The target is a glycosyl hydrolase from Streptomyces, possibly a single domain of it: MSTSHTPNFLLDGLTPADEPSAKAESDIALWDDLFSSLTEHHTPDGKQSFLVIHDGSATWGIPGAPQLIALHITRDLTARTFRIEQADHPTMPFAQLWLVSRGCPPDAIQLPEDQHIEPADALTIRIEDQIRHSGTRYEIKDHYTHDSVPYETWVMVRDSDPSAADLPVRIFLEETDFDAFTYTVREGAFRDGTSANQWLFDRDTPLPEPPEHLVSADRRTRAALARSTTGQSATAASVHAPAAGSAPSPGAPSHRRGGRS

The starting binder is a nanobody, numbered sequentially along its chain: QVQLQESGGGLVQAGGSLRLSCAASGRTSGIPVMAWFRQTPGKEREFVAAIDFLYGVTLYADSVKGRLTISRGNAKNTVSLQMNVLKPDDTAVYYCAASVSLSSGEYDYWGQGTQVTVSS

Here is the predicted structure of the unmutated complex.
């Protein structure tokens, strides 16, 4: 079986320039229909390609594994050689960041419109943009993808930005709502990996909002009041935006009997 | 408990087109993967196409590639199958299927089927 998103590597007539690239070519040759191209950018001069691939089999042997592969291909068209660099990523904005850091224009590797889950709100869009433009700010320490309903991915990072000095461990939590056909991304801030891991285990409080988000939310509230002579926000001070996934919070587990025979 | 309902089947001449639809109802909790299978009497169900809703990734049987297109429908938990350039060999009962896991190759729910008949 094949997909409509077959990766286009553009390697015909070229040979690997080094041993890592030869290995990458050999690995790619074994990819089957479960490997789909989500977005590609090929430079007009033919010298570079940037791809994000979804590996539909990634968790079959390793629960929680990252499902995205970013590839950067460079070509010497005179020597007729290529180099391939690749890395696994737990979420799309981190895969895109990896490609941007290698020279990909950010607007060239957006997901095609239609047929995929869309961001639920402006905060999600802002957090994803923050990640894509973060440069070397975030160092991924851990991640996990729960790839059945309720679907979520969390990514734990160390944040080197000065604004995060007091709470340098961050969790980016992606939650997908297949009923609403949307997803959310939220950022949580923690003193250390131990407190972040405890929150992931307990899930008994809202994801702790970064202090800089509370200041920005307060600033937006004051700006809205300044624009209106009468319209004022009814909310006091800090606001925790409800995660889209909180609405479909699973209650007690239920047993489901499918109609399969 | 999820129920799948197919629609859009019928009789069409070879070279013609049909559009099938399937909607999930009941306690869906959201359906990340939907698919189409088909079956002729006395044979096992044959995979036709699948879509995951996270990234819109599609998968097709070689026998239908380029002629059939699976896509998300307009309503939540709905899938469509656009069938073009139909051949008599495409005559079958078409079943909608759904999975609650993005990485599972198995389908948890099945529809009743809709008949597609392609006359020569």
């Amino acid at each position: 079986m094949s997909t409509s998103h077959t990766p286009n590597f553009l390697l015909d007539g070229l040979t690997p320039a080094d041993e890592p690239s030869a290995k990458a070519e050999s690995d790619i040759a074994l990819w089957d229909d479960l490997f789909s191209s989500l977005t590609e950018h090929h430079t007009p001069d033919g010298k570079q390609s940037f791809l994000v691939i979804h590996d539909g089999s990634a968790t079959w042997g390793i629960p929680g594994a990252p499902q995205l592969i970013a590839l950067h291909i460079t070509r010497d068209l005179t020597a007729r050689t290529f180099r391939i660099e690749q890395a696994d990523h737990p979420t799309m904005p981190f895969a895109q960041l990896w490609l941007v850091s290698r020279g990909c224009p950010p607007d060239a590797i957006q997901l095609p419109e239609d047929q995929h889950i869309e961001p639920a709100d402006a905060l999600t869009i802002r957090i994803e943009d923050q990640i894509r433009h973060s440069g070397t700010r975030y160092e991924i320490k851990d991640h996990y993808t729960h790839d059945s309903v309720p679907y979520e991915t969390w990514v734990m990072v160390r944040d080197s930005d000065p604004s995060a000095a007091d709470l340098p461990v961050r969790i980016f939590l992606e939650e997908t709502d297949f009923d609403a056909f949307t997803y959310t991304v939220r950022e949580g801030a923690f003193r250390d990996g131990t407190s972040a891991n405890q929150w992931l285990f307990d899930r008994d409080t809202p994801l702790p909002e970064p202090p800089e988000h509370l200041v920005s939310a307060d600033r937006r509230t004051r700006a809205a009041l300044a624009r209106s002579t009468t319209g004022q926000s009814a909310t006091a001070a800090s606001v925790h935006a409800p995660a889209a996934g909180s609405a479909p919070s699973p209650g007690a587990p239920s047993h489901r009997r499918g109609g399969r025979s | 408990q999820v129920q799948l309902q197919e629609s859009g089947g019928g009789l069409v001449q070879a070279g013609g087109s049909l559009r099938l639809s399937c909607a999930a109802s009941g306690r869906t909790s959201g359906i990340p993967v939907m698919a189409w299978f088909r079956q002729t009497p006395g044979k096992e169900r044959e995979f036709v196409a699948a879509i995951d809703f996270l990234y819109g990734v599609t998968l097709y049987a070689d026998s239908v590639k380029g002629r059939l297109t699976i896509s998300r429908g307009n309503a939540k938990n709905t899938v469509s199958l656009q069938m073009n350039v139909l051949k008599p060999d495409d005559t079958a009962v078409y079943y909608c299927a759904a999975s609650v896991s993005l990485s599972s190759g198995e389908y948890d729910y099945w529809g009743q089927g809709t008949q597609v008949t392609v006359s020569s």

Every structure and outcome here reflects how a prediction model sees the interface, and none comes from a laboratory measurement.

The first mutant, D52S+S101D+D108Y, is predicted to be neutral, so the starting design remains the incumbent. In CDR3, S101 packs against target S148, whereas the aspartate only grazes that residue and D147. Positions 52 and 108 contribute little contact before or after. The pose shifts, and binder K76 gains a salt bridge to target D179 as G30 loses its backbone hydrogen bond there, so gains and losses may cancel.

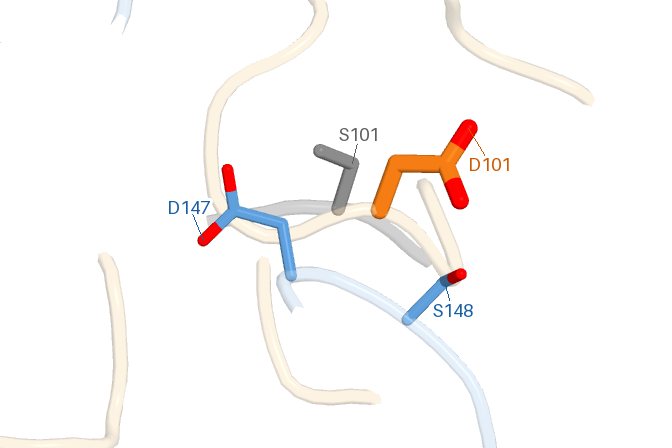
S101D beside target D147 and S148, with the old side chain gray, the new one orange and target residues blue. Each close-up shows one of several predicted models, with close polar atoms joined by dashes; only those that persist from model to model count as bonds in the text.

S29F+P32G, both in CDR1, is inferior by the score. P32 rests on target V149 and F178, while glycine only brushes Y151 and F178, and the new ring at 29 finds no more contact than serine did. The binder shifts and its L54 leaves target Y151. Losing proline's nonpolar surface and backbone stiffness is a plausible cause.

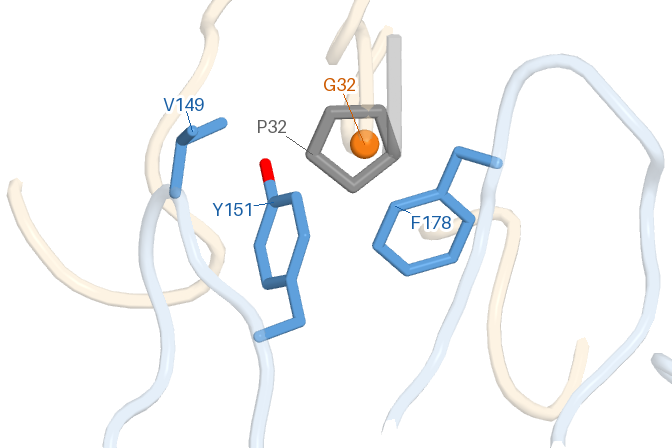
P32G with target V149, Y151 and F178.

G30A+L59F+D108N is less likely to bind, by the model. Alanine at 30 packs on target V149 but lacks glycine's backbone hydrogen bond to D179. In CDR2, position 59 moves from target D33 to M1 and T3 at the N-terminus, and 108 still has no steady partner. The new packing may be poor compensation for the contacts given up.

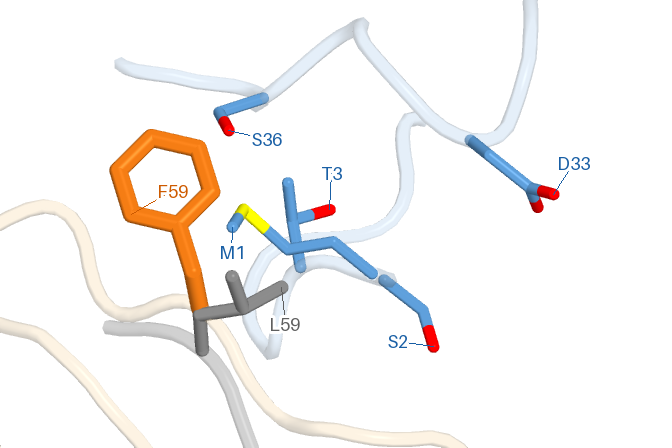
L59F with target M1, S2, T3, D33 and S36.

With I51S+V100T, the predicted effect is neutral. Position 51 has no stable target contact either way. In CDR3, V100 pairs backbone to backbone with target V149, while the threonine's backbone bonds to Y151. Binder G30 and P32 also switch to Y151, from D179 and V149 respectively, which looks like an even exchange of partners.

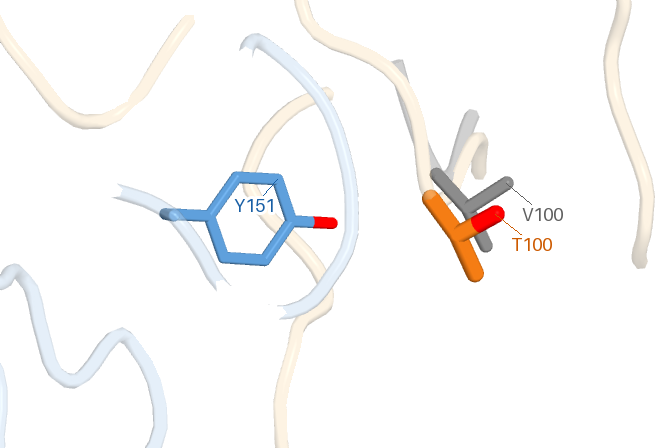
V100T next to target Y151.

F53L+S103D is predicted to be strongly deleterious, and the model cannot place the binder reliably. In the incumbent, F53 of CDR2 lies against target F178 and F181, and S103 of CDR3 hydrogen-bonds to W60 and D147. Leucine gives up an aromatic face, and aspartate would put a negative charge beside target D147. Either could be responsible.

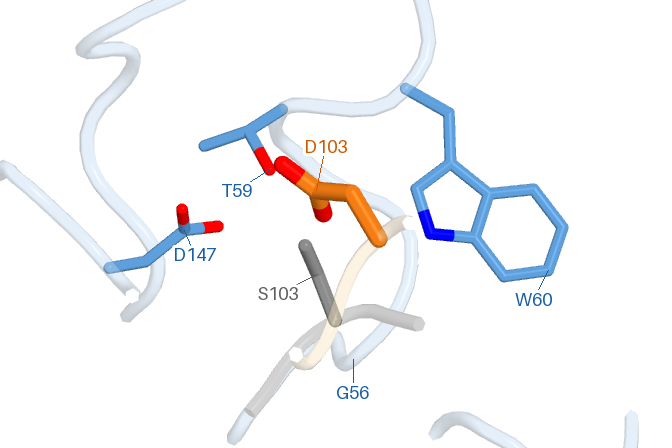
S103D superposed on the incumbent's pose, with target G56, T59, W60 and D147.

D52E+F53W is superior by the score and becomes the incumbent. Tryptophan keeps target F178 and F181 and also reaches H116, while position 52 goes from grazing target H54 to no steady contact. The pose adjusts: binder P32 trades V149 for Y151, K76 bonds to the backbone of D179, and L54 and Y55 lose Y151 and L111 respectively. A broader ring on an aromatic patch is the natural explanation, although the two mutations are not tested apart.

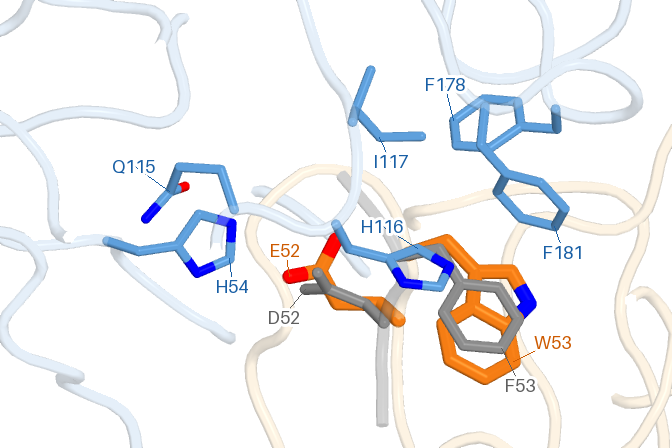
F53W and D52E with target H54, Q115, H116, I117, F178 and F181.

By the model, P32L+Y55L is far less likely to bind, and no dependable pose emerges. The incumbent's P32 sits on target Y151 and F178, and its Y55, in CDR2, lies against L38, H54 and L68 on the target's strands. Both replacements are hydrophobic, which suggests that shape matters at one or both sites.

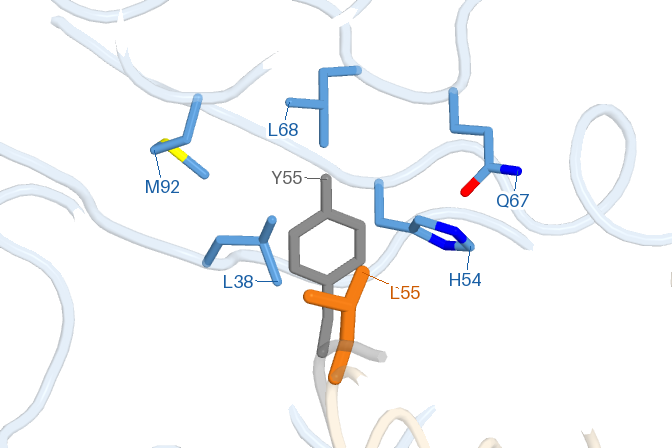
Y55L overlaid on the incumbent's pose, with target L38, H54, Q67, L68 and M92.

L59P+L102E is predicted to be deleterious. Proline loses the leucine's packing on target M1 and T3. In CDR3, glutamate keeps the backbone hydrogen bond to target D147 but gives up the packing of L102 on D147 and F178, and the binder shifts. Retaining the main-chain bond is apparently not enough when two nonpolar contacts go and an acid arrives near another acid.

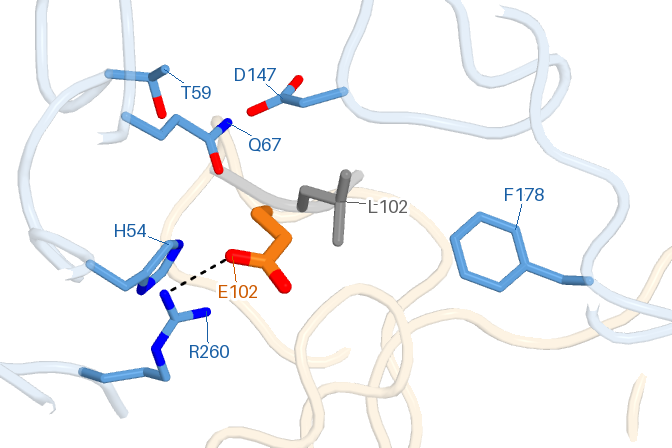
L102E with target H54, T59, Q67, D147, F178 and R260.

S29G+S104G+G105K is predicted to be beneficial, and all three mutations are carried forward. S29 only skims target D179, but G29 makes backbone-to-backbone hydrogen bonds with F178 and D179, perhaps because glycine lets CDR1 turn more freely. In CDR3, K105 packs on target W60, which S104 had merely brushed. In the shifted pose, binder R27 bonds to Y151 and N77 to D179, while S103 loses its bond to D147. Either loop could account for the gain.

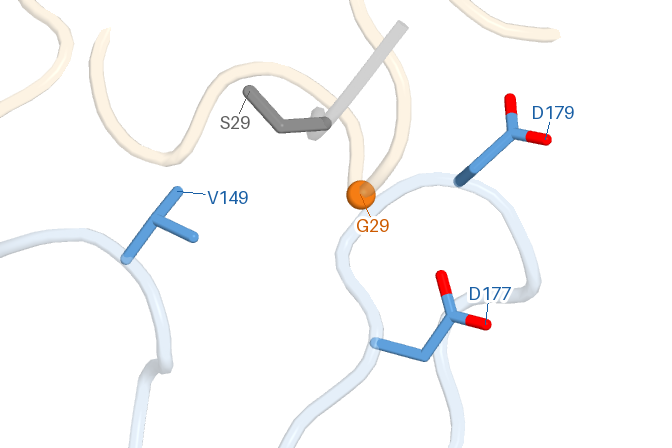
S29G near target V149, D177 and D179.

Y55D+S103R is far inferior by the score, with no trustworthy placement. Aspartate would put a short, charged group where Y55 packs on target L38, H54 and L68. Arginine brings considerable bulk to a position where serine lightly touches target G56, T59, W60 and D147. Charge against the leucines seems costly, but crowding at 103 may contribute.

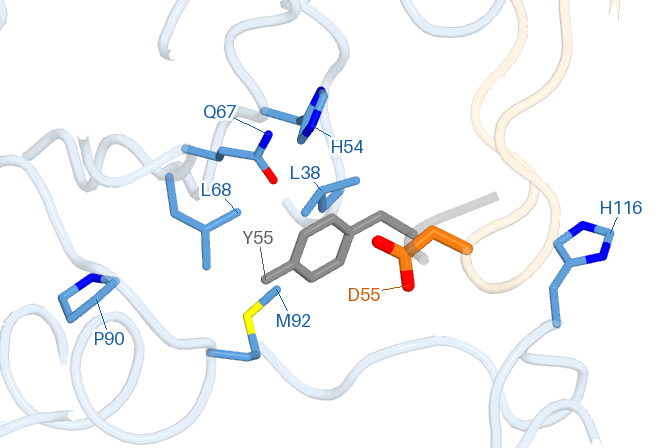
Y55D placed on the incumbent's pose, with target L38, H54, Q67, L68, P90, M92 and H116.

For G30Y+S101G the prediction is strongly deleterious, and the model settles on no convincing complex. G30 lies just off target Y151, F178 and D179, where a tyrosine may not fit. Glycine at 101 removes the hydroxyl from a serine that now hydrogen-bonds to target D147, and it could also loosen CDR3.

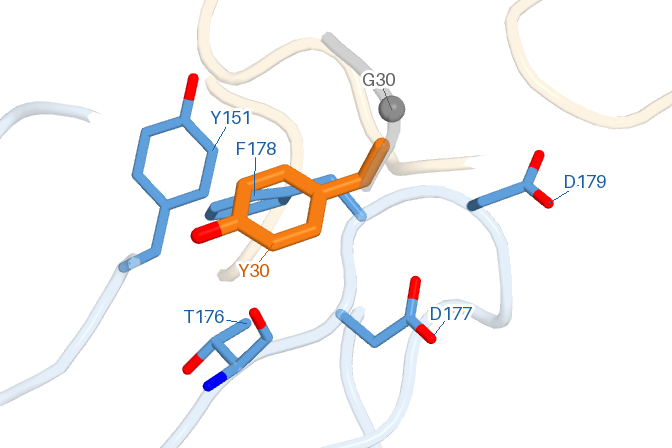
G30Y superposed on the incumbent's pose, with target Y151, T176, D177, F178 and D179.

G29N+Y55R is much less likely to bind, by the model, which leaves its orientation uncertain. Asparagine may disturb the backbone pairing of G29 with target F178 and D179, and arginine replaces the ring that packs on target L38, H54 and L68. Leucine, aspartate and arginine at 55 have all accompanied a lost pose, though always alongside another mutation.

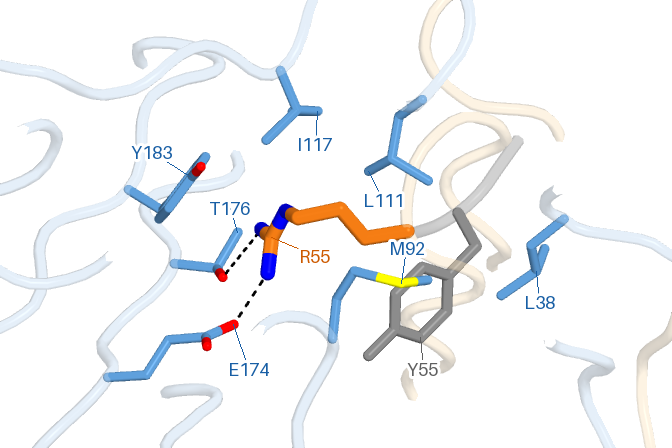
Y55R with target L38, M92, L111, I117, E174, T176 and Y183.

R27M+S103V is superior by the score and takes over as the incumbent. In CDR1, methionine keeps the arginine's packing on target V149 while giving up its hydrogen bond to Y151. V103 packs on target G56 and D147, which serine only grazed, so a compact nonpolar group may fill this space better. Binder I51 and W53 also gain target Q115, while P32 returns from Y151 to V149 and V100 loses its bond to Y151.

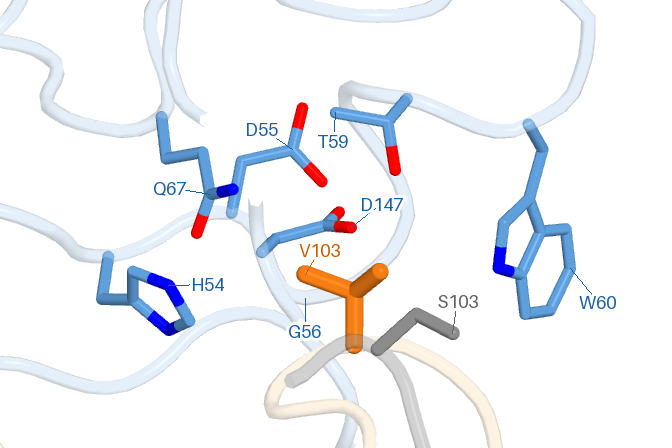
S103V with target H54, D55, G56, T59, W60, Q67 and D147.

The CDR3 pair S99A+L102I is predicted to be beneficial and is kept. Position 99 has no steady target contact in either form. Like leucine, I102 packs on target Y151, but it also reaches target H54, and its backbone hydrogen bond moves from D147 to Y151. Binder P32 regains Y151, while T58 loses a bond to target S4. Isoleucine's branching may fit more closely, though A99 could help indirectly by shaping the loop.

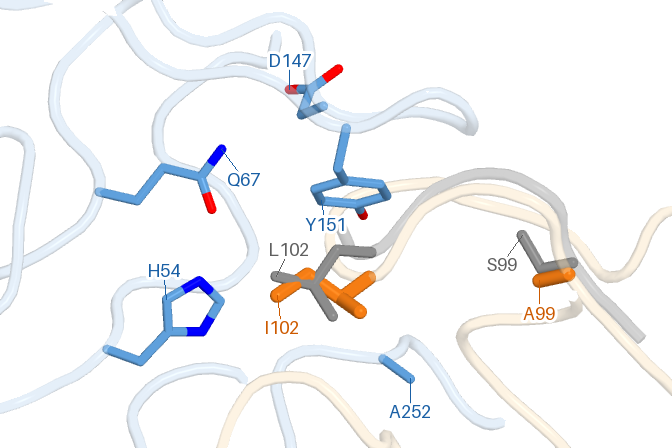
L102I and S99A with target H54, Q67, D147, Y151 and A252.

G29L+W53L scores as far inferior, and no reliable binding mode is found. Leucine at 29 may restrict the backbone that bonds to target F178 and D179. At 53 it removes the indole lying against target Q115, F178 and F181. Both mutants with leucine at 53 lose the pose, which fits a need for an aromatic ring without isolating it.

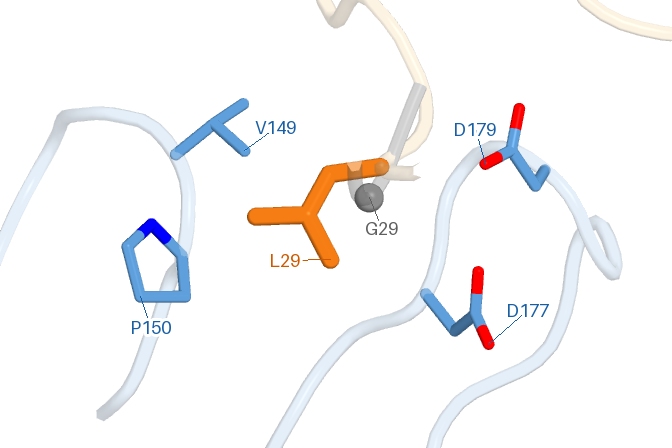
G29L overlaid on the incumbent's pose, with target V149, P150, D177 and D179.

P32K+L54Q+I102T is far less likely to bind, by the model, and its placement is unresolved. In the incumbent, all three binder residues pack on target Y151. P32 also touches V149 and F178, L54 of CDR2 touches I117 and F178, and I102 touches target H54. Making all three polar probably dismantles a shared hydrophobic cluster.

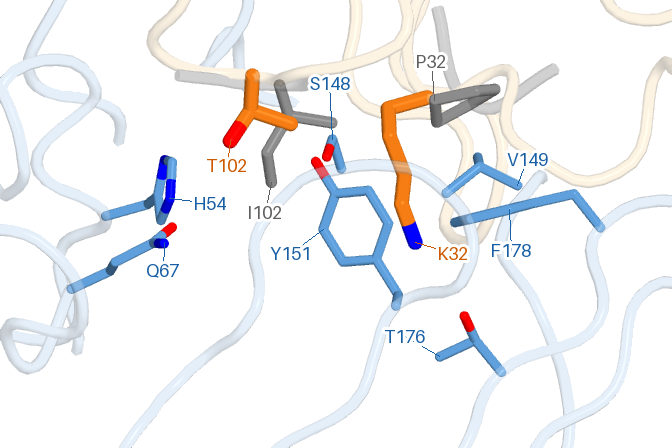
I102T and P32K placed on the incumbent's pose, with target H54, Q67, S148, V149, Y151, T176 and F178.

The best design overall carries R27M+S29G+D52E+F53W+S99A+L102I+S103V+S104G+G105K. It is far superior to the start by the score, and its interface is predicted with confidence: QVQLQESGGGLVQAGGSLRLSCAASGMTGGIPVMAWFRQTPGKEREFVAAIEWLYGVTLYADSVKGRLTISRGNAKNTVSLQMNVLKPDDTAVYYCAAAVSIVGKEYDYWGQGTQVTVSS

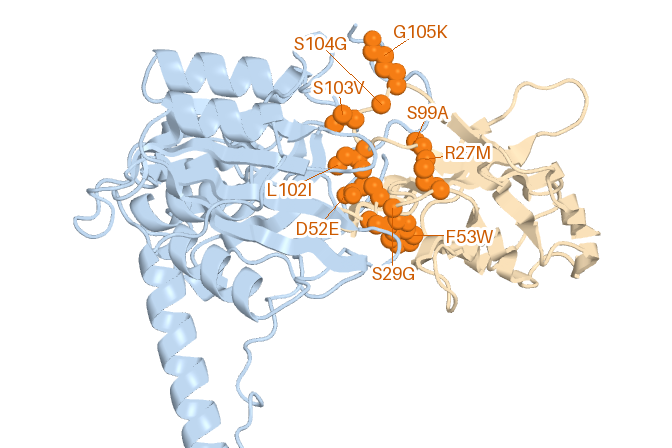
The final complex, with the target pale blue, the binder pale orange and side chains that differ from the start as orange spheres.

The predictions favor a binder that covers the target's hydrophobic surface with closely fitted side chains. Target V149, Y151, F178 and F181 form the center, met by proline at binder position 32, a large aromatic at 53, leucine at 54 and isoleucine at 102. Binder Y55 extends this packing to target L38, H54, L68 and M92. Around target G56, W60 and D147, the favored design has a compact valine at 103 and a lysine at 105 lying against the tryptophan.

Backbone hydrogen bonds support that packing. Glycines at binder 29 and 30 bring CDR1 against the target's F178 and D179 loop, W53 pairs with target I117, and V100 pairs with V149. Positions 100 and 101 appear to allow some variation, and 108 makes no steady contact in any form tried.

The changes to avoid, on these predictions, are larger residues at binder 29 or 30, replacement of P32, loss of the rings at 53 or 55, polar groups at 54 or 102, and charge at 103. Leucine also appears preferable to phenylalanine or proline at 59. Because every mutant combines several mutations, these preferences are inferred from patterns across the run and remain unproven for any single residue.